The target is a lasso peptide biosynthesis PqqD family chaperone.

Target sequence: MIRKQNISLHHTIVQGKGNIVSNMDGEKVMLSIQNGKYYNLGEMGGTIWDFIENPTSVTQLVAALISEYEVEQSTCEEQVISFLELLLEENLVEIVEGRNK

Starting binder sequence: SNNFLSIVDSAEIKKFVELLKRLPSMSLKELKEAEKEIKKMIKKYEPYRYEEEGDAIIDAYDIVLDAAKKLQ

Co-folded model of the target and the binder:
């Protein structure tokens, strides 16, 4: 049973393991062995995926995306959180338990 | 669901995942035969490239093809 979790700006997110990932014409695509599904993360979703190769806070991720793309702060926050919640629901990412120092 | 994520969950995708699972247990001869068949299927679906499901099928075959080559 998968619990639905809300992701907040202070959460730290990292890629889940065991997925096969490839770049196809600038878009990130992924095959989940566990889920038996294909995912196309697109270009911006692929960029998000790359940023969370190592544990990264949602705040840091949003800041990096605004630096790279022309998007408004609040819109970026909402879209990033929505995207990460979908990935979490699919067990493709993990929330890292820990505290900021 | 949203603008960042497209999900394809079909019998064809599950077939590719099952093929991926079998690759490590294949002999070199079996891997070469799998490569040949995968290339044939990519060619079959090429007219449907840039349509959502056709794109997904070709991408899945490319992933499996790369995996098969790396095991050799």
């Amino acid at each position: 049973m998968i619990r639905k979790q809300n992701i907040s700006l202070h959460h730290t997110i990292v890629q889940g393991k065991g997925n096969i990932v490839s770049n196809m014409d600038g878009e990130k695509v992924m095959l989940s062995i566990q889920n038996g599904k294909y995912y196309n993360l697109g270009e911006m979703g692929g960029t998000i995926w790359d940023f969370i190769e190592n544990p990264t806070s949602v705040t840091q991720l949003v800041a990096a995306l605004i630096s790279e793309y022309e998007v408004e702060q609040s819109t970026c926050e909402e879209q990033v959180i929505s995207f990460l919640e979908l990935l979490l629901e699919e067990n493709l990412v993990e929330i890292v338990e820990g505290r900021n120092k | 669901s949203n603008n960042f994520l497209s999900i394809v969950d079909s019998a064809e995708i599950k077939k590719f995942v099952e093929l991926l699972k079998r690759l490590p247990s294949m002999s070199l001869k079996e891997l070469k035969e799998a490569e040949k068949e995968i290339k044939k299927m990519i060619k079959k679906y090429e007219p449907y490239r840039y349509e959502e499901e056709g794109d997904a099928i070709i991408d899945a075959y490319d992933i499996v093809l790369d995996a098969a080559k790396k095991l050799q």

All structures and outcomes described here were computed, and none was measured.

The first candidate put methionine in place of both Leu5 and Ile7 of the starting binder, which served as the baseline. Leu5, in a loop, had nestled among target Tyr39, Leu41, Phe83, Leu86 and Leu87, while Ile7, on the binder's strand, had met target Lys37, Tyr39 and Glu90. Predicted affinity fell, and neither replacement was kept. The candidate could not be placed reliably on the target. Flexible methionines may have filled these sites less well than branched side chains, although their separate effects were unknown.

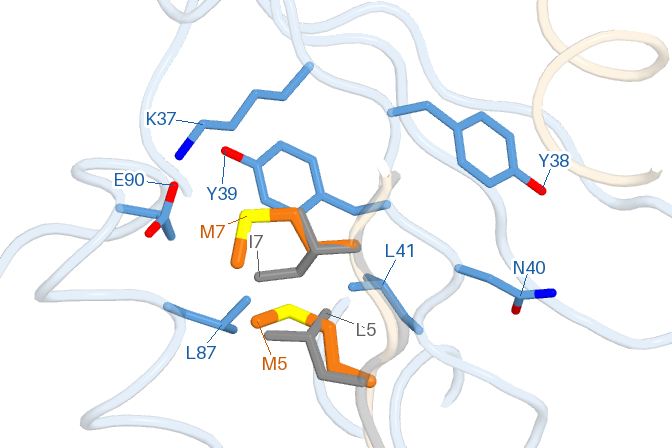
Methionine in place of binder Leu5 and Ile7, with old side chains gray, new ones orange, and target residues, including Tyr39, Leu41 and Glu90, blue. The close-ups each come from a single predicted structure, whose polar contacts are dashed; a bond that most other predictions lack is treated as absent in the text.

The second candidate had lysine in place of Val17, in the binder's first helix, where valine had rested against target Leu31, Ile33 and Gly36. Predicted binding was much weaker, so valine stayed. No dependable model of the complex emerged. A charged group gives up favorable interactions with water when it enters a nonpolar patch, which probably made lysine a poor match here.

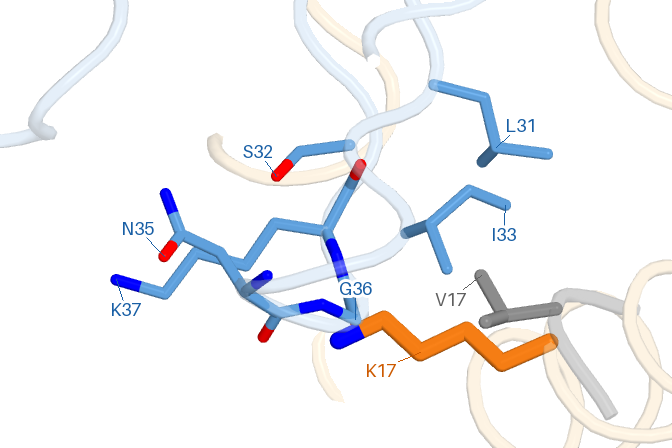
Lysine in place of binder Val17, overlaid on the baseline pose beside target Leu31, Ile33 and Gly36.

Next came leucine in place of Asp55, a residue of the binder's third helix that had only grazed target Tyr38. Predicted affinity fell sharply, and the baseline stood. The new contacts were uncertain, and the faint original one did not explain so large a loss. The position may have been better suited to a polar side chain.

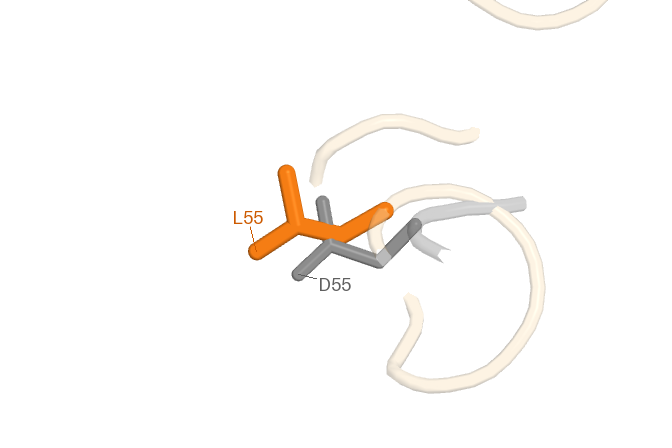
Leucine in place of binder Asp55, overlaid on the baseline pose, with no target residue near enough to be drawn.

The fourth candidate combined aspartate in place of Asn2 with lysine in place of Ala56. Binder Asn2, in the opening loop, had brushed target Leu86, and Ala56, in the third helix, had sat against target Tyr38. The pair gave far weaker predicted binding and was dropped. Its position on the target was unresolved. Lysine may have been too long for the space beside the tyrosine, but the added negative charge in the loop could also have mattered.

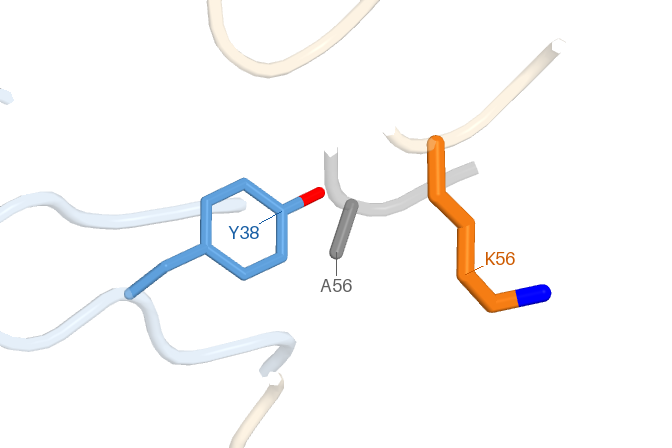
Lysine in place of binder Ala56, next to target Tyr38.

Tyrosine in place of Val17 again altered the binder's contact with target Leu31, Ile33 and Gly36. There was a large fall in predicted affinity, and valine was retained. The modelling gave no trustworthy contacts for the ring. Taken with the lysine result, this suggested that the patch accommodated a compact nonpolar side chain more readily than a long or bulky one.

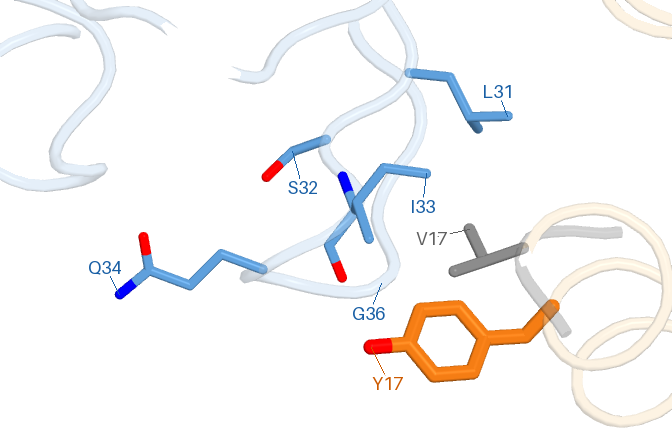
Tyrosine in place of binder Val17, superimposed on the baseline pose near target Leu31, Ile33 and Gly36.

The sixth candidate carried phenylalanine in place of Ile13 and glutamine in place of Ala56. From the binder's first helix, Ile13 had touched target Lys37 and Tyr38, the same tyrosine that binder Ala56 met. Predicted binding weakened greatly, leaving the baseline unchanged. No bound arrangement was predicted with confidence. Both replacements added bulk around target Tyr38, so crowding was a plausible cause, though neither could be blamed individually.

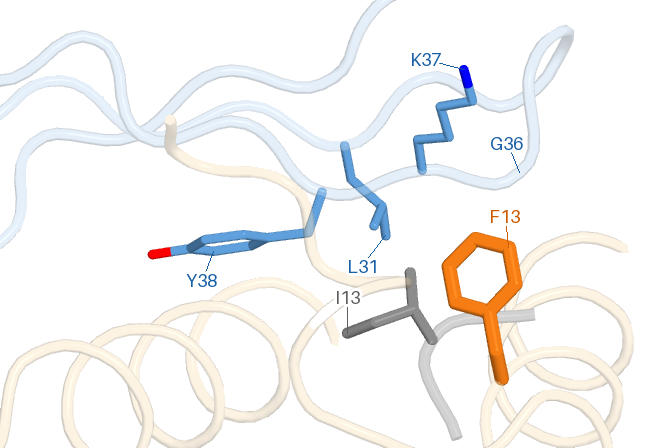
Phenylalanine in place of binder Ile13, overlaid on the baseline pose with target Leu31, Gly36, Lys37 and Tyr38.

Tryptophan in place of Ile7 was then paired with isoleucine in place of Asp55. Binder Ile7 had lain against target Lys37, Tyr39 and Glu90, whereas Asp55 had scarcely reached target Tyr38. Predicted affinity dropped steeply, and both were discarded. The complex was too uncertain to interpret. Tryptophan may have been oversized, but leucine alone at binder position 55 had already been very costly, so a similar side chain there might have accounted for much of the loss.

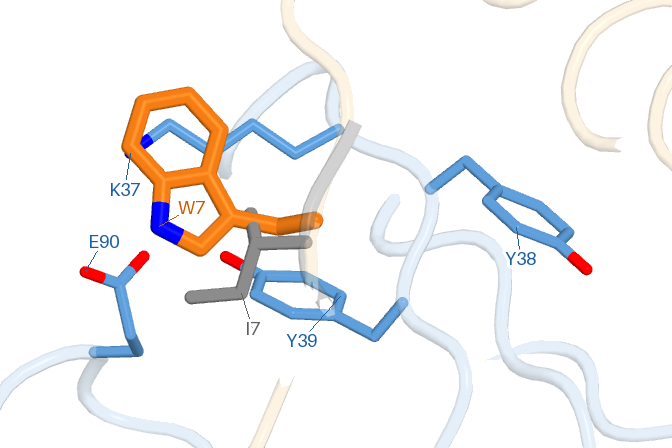
Tryptophan in place of binder Ile7, with target Lys37, Tyr38, Tyr39 and Glu90.

The eighth candidate had only tyrosine in place of Ile7, the binder strand residue facing target Lys37, Tyr39 and Glu90. Predicted binding was weaker, and isoleucine remained. Where the tyrosine would sit could not be established. Its broad, flat ring probably matched this site less well than the compact branch of isoleucine.

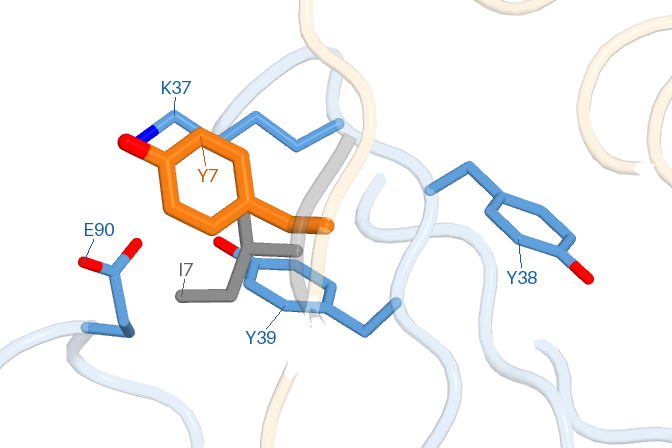
Tyrosine in place of binder Ile7, among target Lys37, Tyr38, Tyr39 and Glu90.

Two binder loop positions changed next, with leucine in place of Asn2 and glutamine in place of Asp9. Asn2 had made glancing contact with target Leu86, and Asp9 had leaned on target Lys37. This candidate's predicted affinity was far lower, and it was set aside. It had no reliable placement on the target. Removing a negative charge beside the lysine may have cost some attraction, but that replacement was never examined alone.

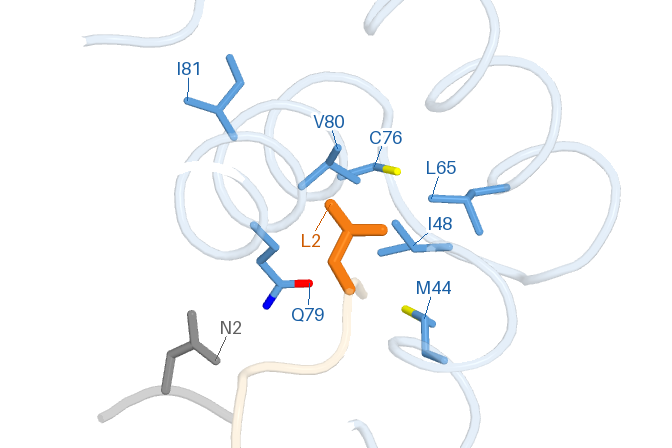
Leucine in place of binder Asn2, overlaid on the baseline pose, with target residues including Met44, Gln79 and Val80.

The tenth candidate put valine in place of Ser6, a binder strand residue whose backbone had hydrogen-bonded to that of target Asn40. Predicted affinity rose greatly, and this became the baseline. Valine kept the same backbone bond. Elsewhere, binder Ala60 gained contact with target Leu31 and binder Ile63 with target Ser22, while binder Val17 lost its contact with target Leu31. Valine branches close to the backbone and favors an extended conformation, so it probably steadied the strand for pairing with the target.

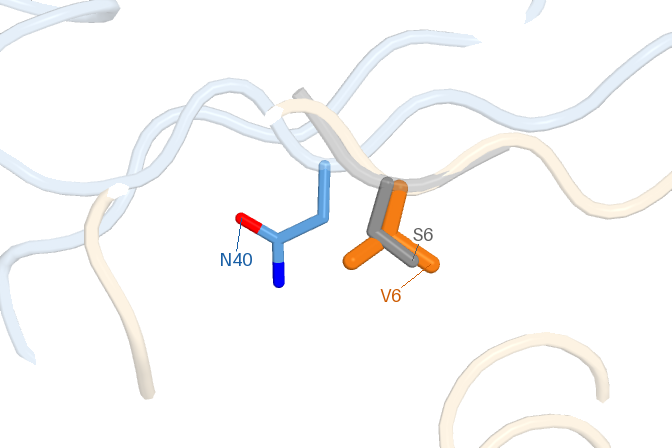
Valine in place of binder Ser6, beside target Asn40.

With Val6 carried forward, the binder received glycine in place of Ala56, whose methyl group had pressed against target Tyr38. Much weaker predicted binding followed, and alanine was kept. Glycine hardly reached the tyrosine, although binder Lys14 gained contact with target Gly36. Losing the methyl likely removed useful packing, and glycine may also have loosened the helix.

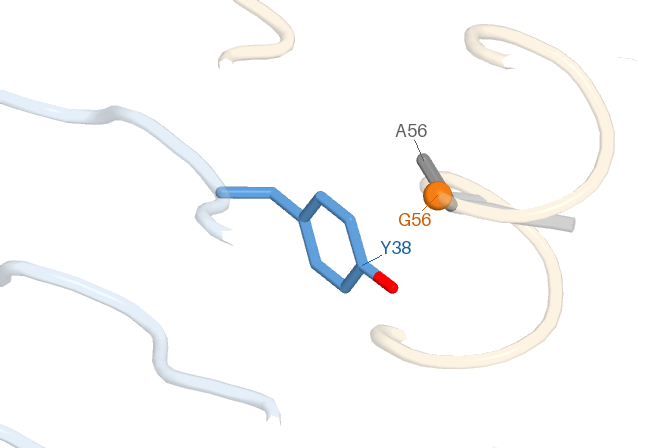
Glycine in place of binder Ala56, with target Tyr38.

The twelfth candidate had tyrosine in place of Ile63, which had extended from the binder's third helix to target Ile20, Ser22 and Leu31. Predicted affinity fell a long way, so the baseline held. The prediction did not settle on a convincing complex. A rigid ring with a polar tip may have been hard to fit against this largely nonpolar face of the target's strands.

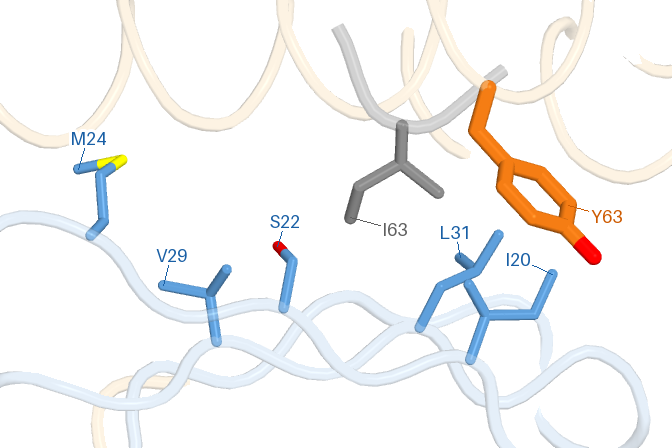
Tyrosine in place of binder Ile63, near target Ile20, Ser22, Met24, Val29 and Leu31.

Valine in place of Ile13 shortened a binder side chain that had contacted target Lys37 and Tyr38. Predicted binding became weaker, and the replacement was not retained. Valine still met both residues, and new contacts appeared between binder Lys14 and target Gly36 and between binder Ile63 and target Met24. The contacts alone therefore did not explain the loss, though the smaller side chain may have filled its space less snugly.

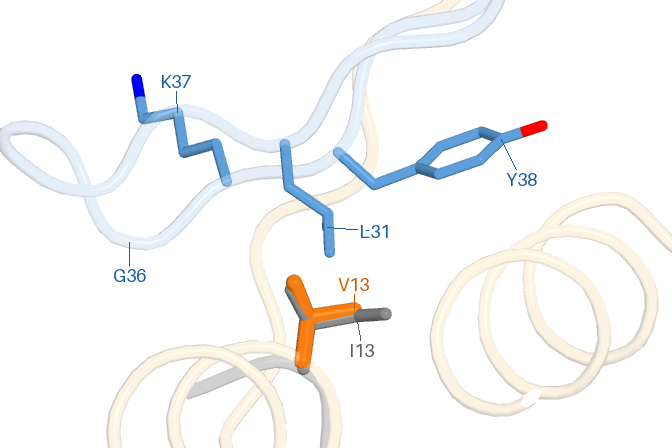
Valine in place of binder Ile13, with target Leu31, Gly36, Lys37 and Tyr38.

The fourteenth candidate put arginine in place of Asp55, which had no consistent contact with the target in this baseline. Predicted affinity rose, and Arg55 joined Val6 in a new baseline. The arginine formed a salt bridge with target Glu27 and a hydrogen bond to the backbone of target Met24. Its length and positive charge probably let it engage an acidic spot that aspartate would tend to repel. Neither leucine nor isoleucine could have supplied those interactions.

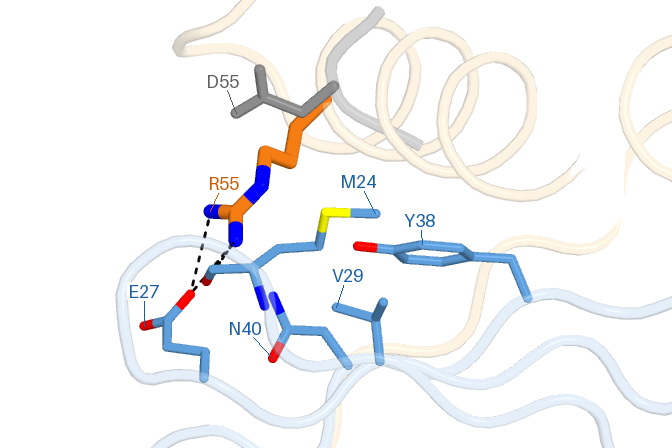
Arginine in place of binder Asp55, with target residues including Met24, Glu27 and Tyr38.

Leucine in place of Val8 followed. This valine on the binder's strand had both packed against target Tyr38 and shared a backbone hydrogen bond with it. Predicted binding was far weaker, so Val8 stayed. Leucine preserved both interactions, leaving no obvious explanation in the contacts. It branches farther from the backbone than valine, and may have supported the strand less well or fitted the ring less neatly.

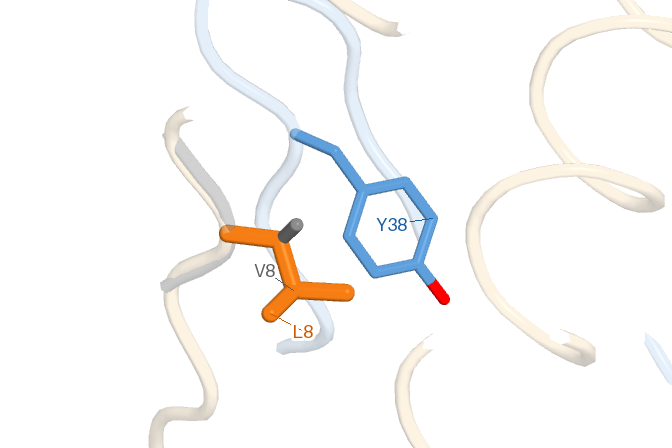
Leucine in place of binder Val8, beside target Tyr38.

The sixteenth candidate had isoleucine in place of Lys14, in the binder's first helix, where lysine had just skimmed target Gly36. Predicted affinity declined sharply, and lysine was kept. Isoleucine made the same marginal contact, so the interface offered no clear reason. A nonpolar side chain branched near the backbone may have suited this part of the helix poorly.

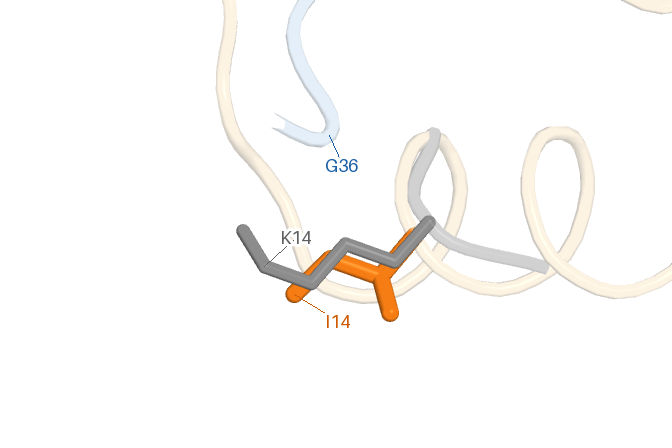
Isoleucine in place of binder Lys14, near target Gly36.

Methionine in place of Ala60 lengthened a side chain of the binder's third helix that had touched target Leu31. Predicted binding was essentially unchanged, and the baseline kept alanine. Methionine reached target Tyr38 as well as Leu31. Meanwhile, binder Val17 regained target Leu31 but lost Gly36, and binder Ile63 lost target Ile20 and Leu31. The added packing seemed to be offset by what neighboring residues gave up.

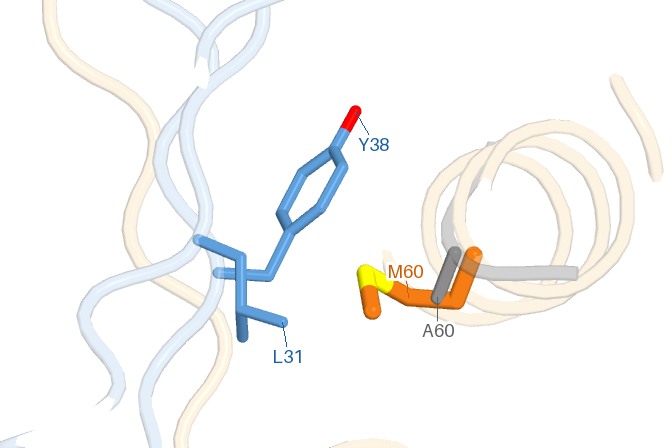
Methionine in place of binder Ala60, with target Leu31 and Tyr38.

The eighteenth candidate put leucine in place of Ile7, which in this baseline had contacted target Tyr39 and Glu90. Predicted affinity fell heavily, and Ile7 was retained. Leucine still met target Tyr39, but touched Lys37 instead of Glu90. Because the two side chains are isomers, the loss pointed to shape or strand preference more than size. That reading also fitted the earlier candidates with methionine, tryptophan and tyrosine here, none of which branches at its first side-chain carbon.

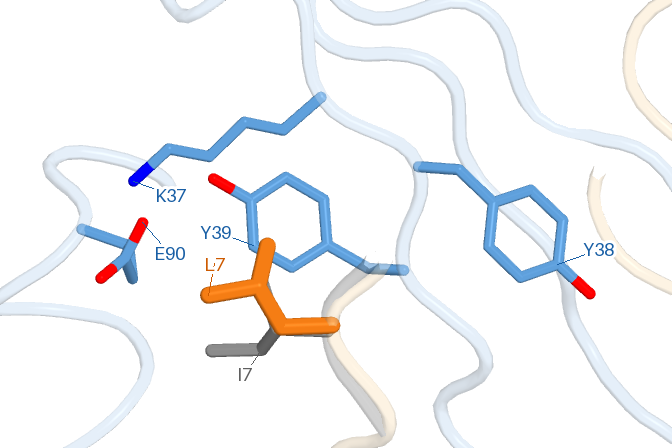
Leucine in place of binder Ile7, with target Lys37, Tyr38, Tyr39 and Glu90.

Another candidate combined glutamate in place of Phe4 with threonine in place of Phe16. Binder Phe4, in the opening loop, had rested on target Gln79 and Phe83 in the starting design, but in this baseline it only brushed target Asn40, Leu41 and Gly42. Phe16, in the binder's first helix, had no lasting target contact. Predicted binding was stronger, and both replacements were kept. Binder Glu4 lightly touched target Asn40, binder Thr16 grazed target Leu31, and binder Val6 now packed against target Asn40. Removing the bulky rings may have let the binder settle more comfortably, but the credit could not be assigned to either replacement.

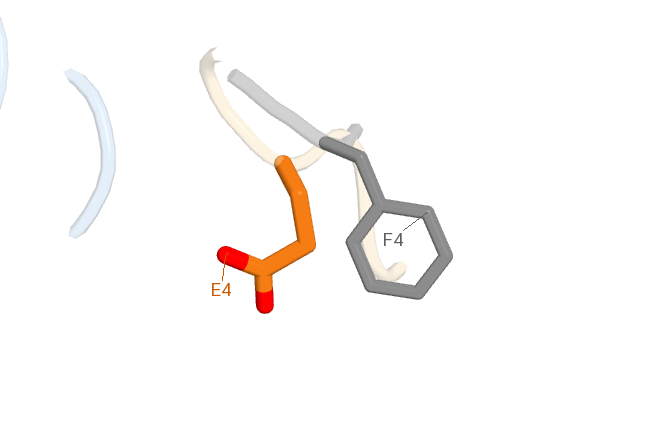
Glutamate in place of binder Phe4, with no target residue close enough to be shown.

That candidate was the best overall, with far stronger predicted binding than the starting design. It carried glutamate in place of Phe4, valine in place of Ser6, threonine in place of Phe16 and arginine in place of Asp55, and its interface was modelled with confidence.

Final binder sequence: SNNELVIVDSAEIKKTVELLKRLPSMSLKELKEAEKEIKKMIKKYEPYRYEEEGRAIIDAYDIVLDAAKKLQ

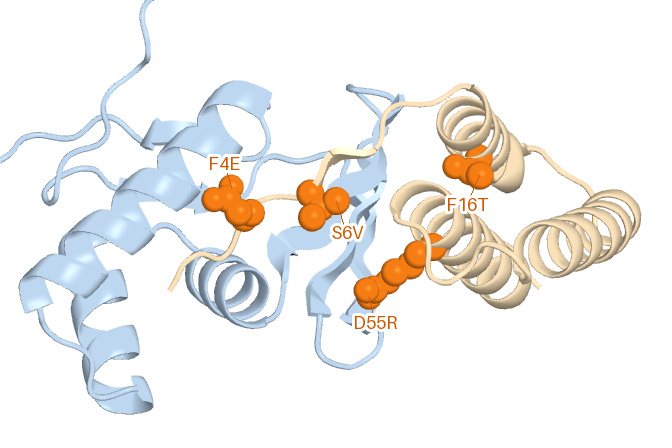
The whole final complex, with the target pale blue, the binder pale orange, and side chains that differ from the start as orange spheres.

The predictions favored a binder whose short strand paired with the target's backbone at Tyr38 and Asn40. That strand did best with nonpolar side chains branched next to the backbone, namely Val6, Ile7 and Val8. Even leucine at binder position 7 or 8 greatly lowered predicted affinity. On either side, binder Leu5 occupied the hydrophobic patch of target Tyr39, Leu41, Leu86 and Leu87, and binder Asp9 lay against target Lys37, although neither was varied alone.

On the binder's helices, the predictions favored compact nonpolar side chains of closely matched size: Ile13 and Ala56 at target Tyr38, Val17 at target Ile33 and Gly36, and Ile63 at target Ile20, Ser22 and Leu31. Binder position 60 accepted alanine or methionine. Binder Asp59 hydrogen-bonded to target Tyr38, and binder Leu20 and Lys21 met target Ile33, but their preferences went untested. Toward the edges, the favored binder residues were polar, with Arg55 opposite target Glu27, Lys14 retained, and Glu4 and Thr16 taken together.

The predictions argued against aromatic rings at binder positions 7, 17 and 63, lysine at 17, and branched nonpolar residues at 14 and 55. Trimming binder Ile13 or Ala56 also weakened predicted binding, while larger residues at those two positions looked unfavorable but were seen only alongside other replacements.